The target was bacterial ketosteroid isomerase: MLDKLAFLRRVYERFNARDIDGVLASVHADVQWANGQDGGYVHGHDGLRRYWTKQWAMIDPHVEPMDFSVTSGGEIVVAIRQTVRDPSGKLLVDKKVGHVFQLEDGLIKRFDIRTTL

The starting antibody Fv, with its heavy and light chains each numbered sequentially, was: VH: QVQLLESGGKLVKPGGSLRLSCAASGFTLGIYSSIWIRQAPGKGLEWISYITAFEDEPIYADSLMGRFTISRDNAKNSLYLQMNSLRTEDTAVYYCARRDSEVGFFALSDHNFDHWGQGTLVTVSS VL: DIVMTQSPLSLPVTPGEPASISCRSSQSLLNRFGDNYLEWYLQKPGQSPQLLIYLASNRASGVPDRFSGSGSGTDFTLKISRVEAEDAGVYYCMQNFNKRVTFGGGTKVEIK

Folding the sequences together gives this model.
């Protein structure tokens, strides 16, 4: 439990630092990652790299984990405060959302988003 | 302040074509999903088309039978609806609306279509 | 497409009394995380539709607390605890479970 929490906190830190190689090192090669921009899923490391590179060209997101829990099915739910600015620094969003992670072999295998916490 | 303003509605003969515009102000249109909805006189609301944020993926109601095209011009901060092969049943007030999506942008919004335009009337009549 | 059925079609109400509107979907709007993708809109005479309720039960910003939404899966209800004259109009439920959104047929609330 604590090992998984520290692992995910580190993933968020690396994302906020724009360390995409560091984030991908924590992600399974066959990952399914929810596409919060357009719906559906992004697949694999190459897909995620393209997805975040495009995202960061258009907006400046920051994700802060606030609380962690585990479902009966073994998924890790993270309550997130997400702030997003445009390239000029204008605040676009400051909201709470839920992130849902499924790990396999110590790596993120699936990422989903839930709007109800 | 977030605003949407539809324009281009007018009287058109059956078989004709018309392009509607939706100008957005107070927000960046290209980071939100957008929708066209119509309302025939005295009738309920009908979804027509949807365009996703970022990827600009268009989706249409089956009843349109490929006659309408949604598009977005991010440089002009505007949404468009190209309507072809118009029929009398297309007579309606046409609304555009913004889907309030979570940025960062991991989920479909928990606020849906909270900003609508005032509508533009399209009349299709001989 | 998901079919949305509202009842009643018309609802005359005395000011100060409660009103209740039902909406049923042809398939479940509940995702695996417990989110119900159901919204309620009000169209006042001569106006554009306005959002009242999202995710079945959350009031949109600026919506008075006399409006409440409830239900899950396929059956949903909008309640107005004490109807006011300004509440007159046509109420629509809408599903956004997928990108192919659909509306209910509307419920006309009239103040007697």

All structures and outcomes here were computed by a structure prediction model, and none was checked by experiment.

The first design combined heavy Ala53His in CDR-H2 with light Tyr37Ser in CDR-L1, and predicted affinity stayed about the same. His53 kept alanine's backbone hydrogen bond to target Asp38 and added bonds to target Gln37 and Lys54, but heavy Asp110 lost its salt bridge to target Lys95. Gains and losses may have cancelled. Light position 37 made no steady contact either way. The starting antibody remained the current lead.

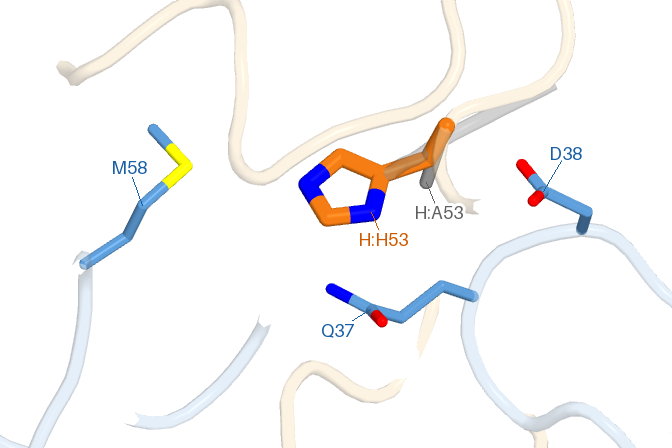
Heavy Ala53His is shown near target Gln37, Asp38 and Met58, with the old binder laid onto the new pose, the old side chain gray, the new one orange and target residues blue. Throughout, dashed lines are the polar contacts of just the one model drawn; only those that persist from model to model count as bonds in the text.

Heavy Glu102Val, in CDR-H3, increased predicted affinity. Glutamate had rested against target Lys95 without forming a salt bridge, whereas valine lay against target Ile59, a nonpolar partner that plausibly suited it. Heavy Tyr50 and Arg99 also gained hydrogen bonds to target Asp38 and Gln37, respectively, so a wider rearrangement may have contributed. This design became the current lead.

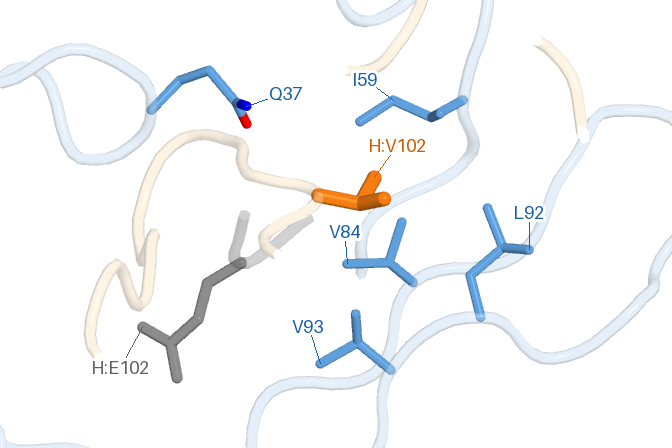
Heavy Glu102Val is shown near target Ile59, Leu92 and Val93, with the old binder laid onto the new pose.

With heavy Phe105Pro and Phe106Met together in CDR-H3, predicted affinity increased. Both phenylalanines had occupied a largely aromatic target pocket. Pro105 touched target Phe15, Trp52, Gln55 and Pro61, while Met106 kept its predecessor's contacts, added target Trp33 and Phe111, and hydrogen-bonded through its backbone to target Gln82 and His99. A rigid residue beside a flexible one may have seated the loop better, though this design could not separate their contributions. Both were carried forward.

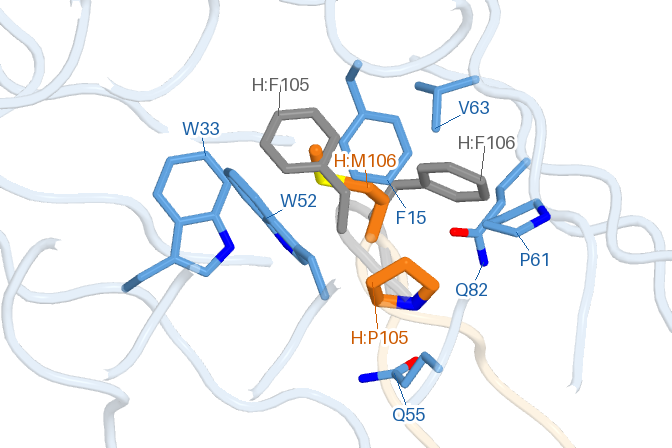
Heavy Phe105Pro and Phe106Met appear among target Phe15, Trp33, Trp52, Pro61 and Gln82.

Heavy Tyr50Leu, in CDR-H2, left predicted affinity essentially unchanged. Tyrosine had touched and hydrogen-bonded to target Asp38; leucine made no lasting contact, and heavy Ala53 also lost its bond to that aspartate. The contacts did not explain why these losses were tolerated. The current lead kept Tyr50.

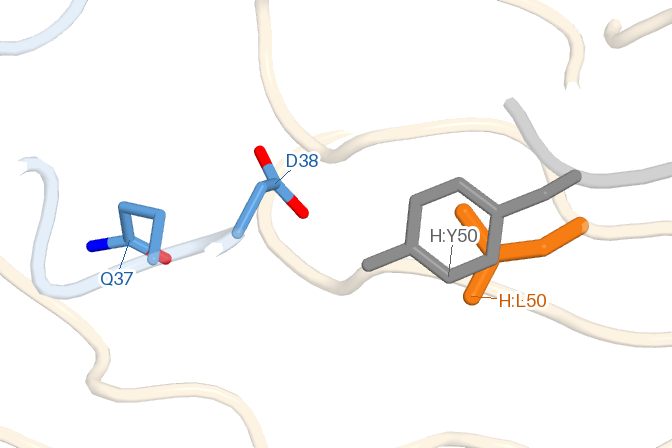
Heavy Tyr50Leu is drawn beside target Gln37 and Asp38.

Pairing heavy Tyr50Trp with heavy Phe54Tyr in CDR-H2 made little difference to predicted affinity. Tryptophan still leaned on target Asp38, without the hydrogen bond. Tyr54 covered target Gln55, Met58 and Ile59 just as phenylalanine had, suggesting that the shared ring did the packing and the hydroxyl added little. Neither change was kept.

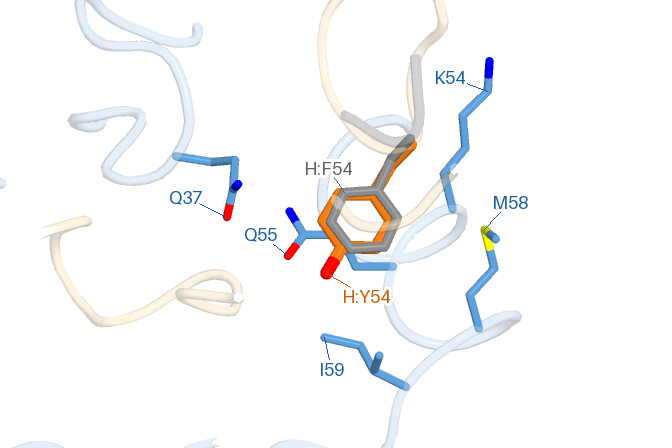
Heavy Phe54Tyr is shown with target Gln55, Met58 and Ile59.

After heavy Ala53Gly, predicted affinity was about level with the current lead. Alanine's backbone bond to target Asp38 gave way to a glancing contact, while heavy Arg99 gained a salt bridge to the same aspartate, perhaps compensating. Ala53 stayed.

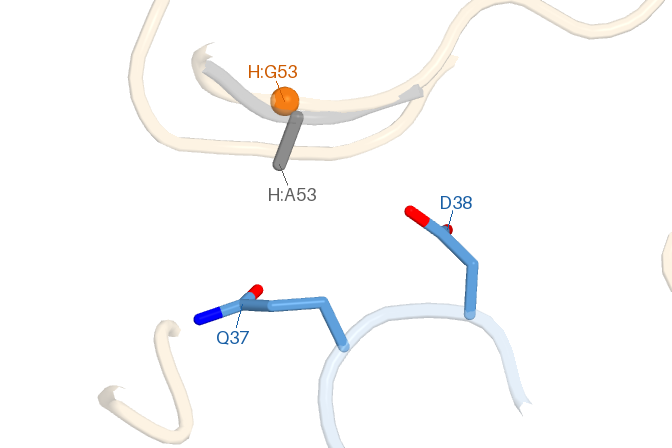
Heavy Ala53Gly appears next to target Gln37 and Asp38.

Heavy Pro105Ile decreased predicted affinity. Of proline's contacts with target Phe15, Trp52, Gln55 and Pro61, isoleucine retained only Phe15, and heavy Val103 lost its backbone bond to target Gln82. Proline's ring restricts the backbone, so it probably supplied a loop shape that hydrophobic bulk could not replace. The change was discarded.

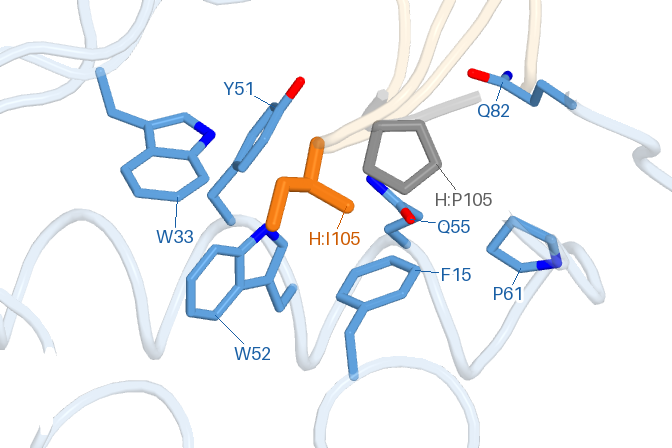
Heavy Pro105Ile is drawn among target Phe15, Trp52, Gln55 and Pro61.

The next design carried heavy Thr52Ser in CDR-H2, and predicted affinity increased. Threonine had simply pressed against target Asp38, whereas serine hydrogen-bonded to it. Removing the methyl group may have let the hydroxyl turn toward the carboxylate, apparently outweighing losses that included the bond from heavy Ala53 to that residue. Ser52 joined the current lead.

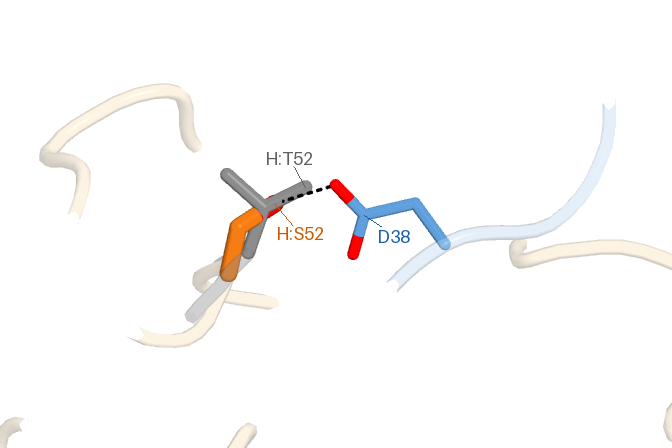
Heavy Thr52Ser is shown beside target Asp38.

Heavy Gly104Asn, in CDR-H3, caused a large decrease in predicted affinity. Glycine's backbone had bonded to target Gln37. Asparagine instead touched target Val84 and hydrogen-bonded to target Gln82, while heavy Val103 and Met106 both lost their backbone bonds to Gln82. The new side chain seemed to gain its bond at the expense of the loop's existing anchors. Gly104 was retained.

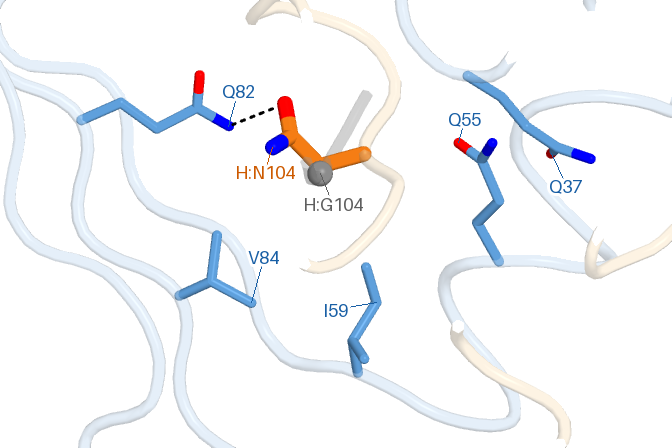
Heavy Gly104Asn appears with target Gln37, Gln82 and Val84.

Further along CDR-H3, heavy Leu108Asn increased predicted affinity. Asparagine gave up leucine's contact with target Gly36 but preserved the backbone bond to target Lys95 and the packing against target Ile113. It added a hydrogen bond to target Thr115, which light Asp35 ceased to bond with. An amide plausibly suited this partly polar spot better than a hydrocarbon did. The change was carried forward.

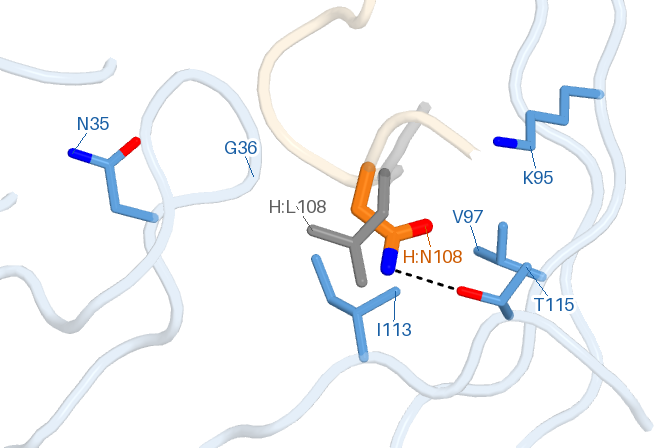
Heavy Leu108Asn is drawn near target Gly36, Lys95, Ile113 and Thr115.

When light Phe33Val was introduced in CDR-L1, predicted affinity decreased. The ring had spanned target Val100, Asp112 and Arg114, but valine no longer reached Val100. Neighboring light Arg32 also lost its salt bridges to target Glu75 and Asp112, suggesting that the ring helped position it. The current lead kept Phe33.

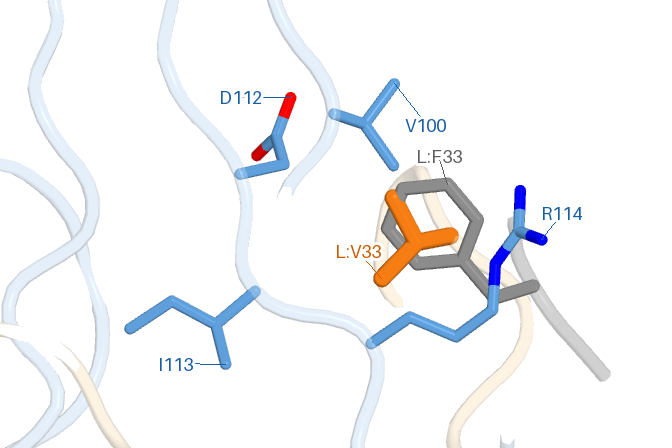
Light Phe33Val is shown against target Val100, Asp112 and Arg114.

With heavy Pro105Thr, predicted affinity decreased sharply. Threonine made a backbone bond to target Gln55 and touched target Gln82, but abandoned proline's packing against target Phe15 and Pro61. Heavy Ser52 also lost its bond to target Asp38. Like isoleucine, threonine branches near the backbone and lacks proline's constraint; its polarity may have been a further burden in this pocket. Proline stayed.

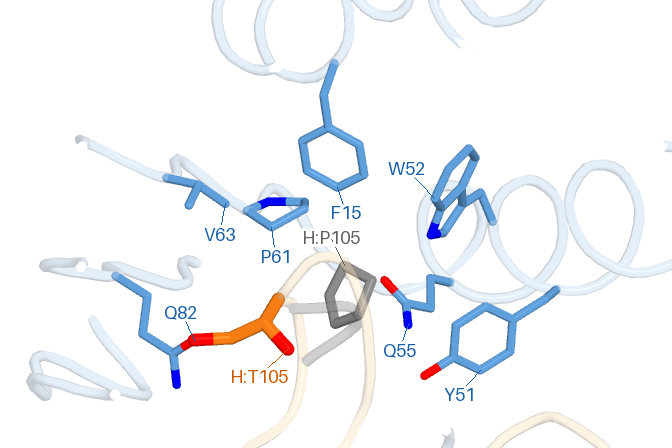
Heavy Pro105Thr appears among target Phe15, Gln55, Pro61 and Gln82.

Heavy Ser109Trp, in CDR-H3, had no appreciable effect on predicted affinity. Serine had only grazed target Gly36 and Lys95, whereas tryptophan lay along the target loop from Gly36 to Gly39. Covering this fairly polar stretch may have offered little reward for a large ring. The change was not adopted.

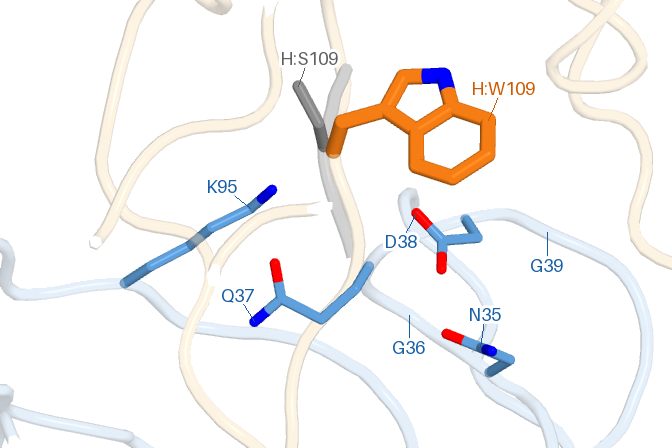
Heavy Ser109Trp is drawn alongside target Gly36, Gln37, Asp38 and Gly39.

A design combining heavy Ser52Tyr and Glu55Gln in CDR-H2 showed a large decrease in predicted affinity. Tyrosine replaced serine's hydrogen bond to target Asp38 with packing alone, and neutral glutamine could not keep glutamate's salt bridge to target Lys54. Either loss could have mattered, and their effects were not separated. Both changes were dropped.

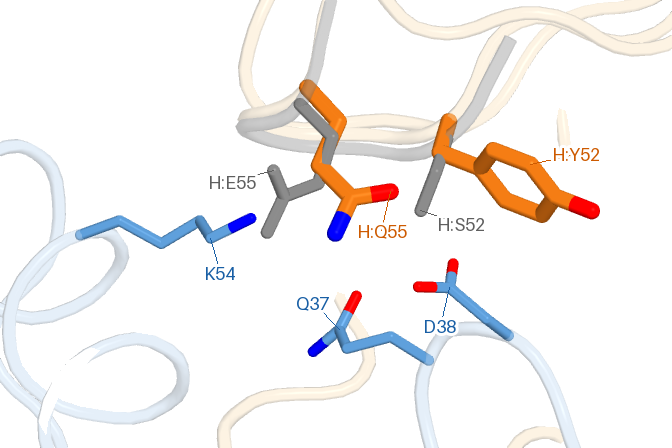
Heavy Ser52Tyr and Glu55Gln are shown with target Gln37, Asp38 and Lys54.

Heavy Met106Phe restored the starting residue at that position, and predicted affinity decreased. Phenylalanine kept all of methionine's pocket contacts and added target Phe111, but heavy Tyr50 and Gly104 lost their hydrogen bonds to target Gln37. The rigid ring may have shifted the surrounding loops. This reversal supported a contribution from Met106 itself, which remained in the current lead.

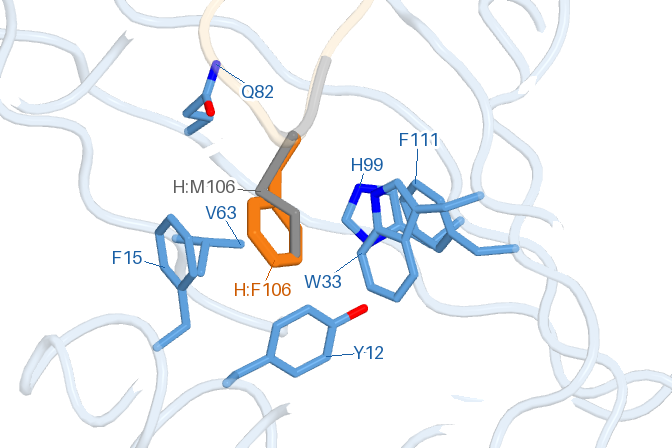
Heavy Met106Phe appears among target Tyr12, Phe15, Trp33, His99 and Phe111.

Heavy Gly104Tyr decreased predicted affinity steeply. Glycine's backbone bond to target Gln37 disappeared, and tyrosine merely brushed target Gly36, Gln37, Gln82 and Val84. Heavy Asn108 also lost its bond to target Thr115. Together with the asparagine result at position 104, this suggested that the loop needed glycine's small size or backbone freedom. The change was set aside.

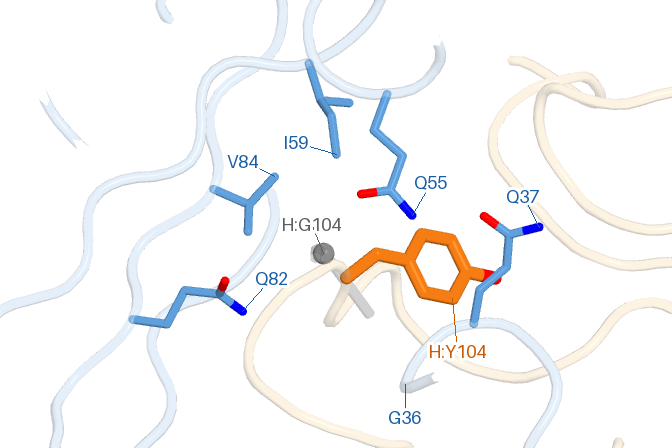
Heavy Gly104Tyr is drawn near target Gly36, Gln37, Gln82 and Val84.

The best design overall carried heavy Thr52Ser, Glu102Val, Phe105Pro, Phe106Met and Leu108Asn, with the light chain unchanged. Its predicted affinity was far higher than the starting antibody's, and its interface was modelled with confidence.

Its sequence was: VH: QVQLLESGGKLVKPGGSLRLSCAASGFTLGIYSSIWIRQAPGKGLEWISYISAFEDEPIYADSLMGRFTISRDNAKNSLYLQMNSLRTEDTAVYYCARRDSVVGPMANSDHNFDHWGQGTLVTVSS VL: DIVMTQSPLSLPVTPGEPASISCRSSQSLLNRFGDNYLEWYLQKPGQSPQLLIYLASNRASGVPDRFSGSGSGTDFTLKISRVEAEDAGVYYCMQNFNKRVTFGGGTKVEIK

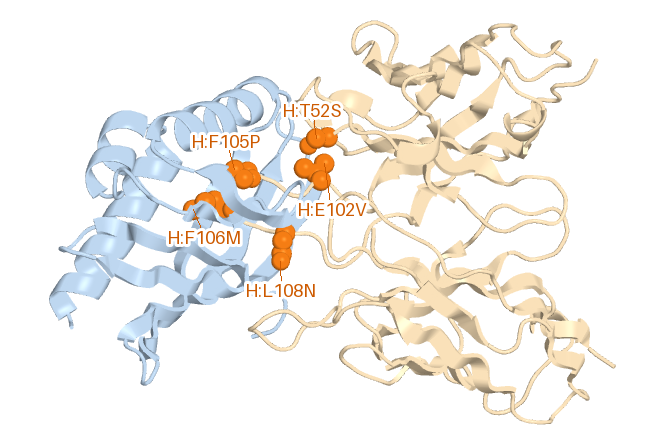
The whole final complex is shown with the target pale blue, the binder pale orange and the side chains that differ from the start as orange spheres.

Against this target, the predictions favored a heavy CDR-H3 shaped to fit the aromatic pocket: glycine at 104, proline at 105 against target Phe15 and Pro61, and flexible methionine at 106 among target Tyr12, Phe15, Trp33, Val63 and His99. Backbone hydrogen bonds to target Gln37, Gln82 and His99 accompanied that fit. On either side, they preferred nonpolar valine at heavy 102, which ended up against target Leu92, and asparagine at heavy 108, within bonding reach of target Thr115.

Around the pocket, they favored a small hydroxyl side chain at heavy 52 for target Asp38, and an aromatic ring at light 33 beside the salt bridges of light Arg32. The best model also paired heavy Glu55 and Asp110 with target Lys54 and Lys95, although neither acid was changed alone. Heavy positions 50, 53, 54 and 109 tolerated the changes tried without benefit.

The predictions argued against adding a side chain at heavy 104, putting branched residues at heavy 105, restoring the ring at heavy 106, shrinking light 33, or combining a bulky heavy 52 with a neutral heavy 55. Extra contact alone did not reliably increase predicted affinity, especially when existing hydrogen bonds were lost along the way.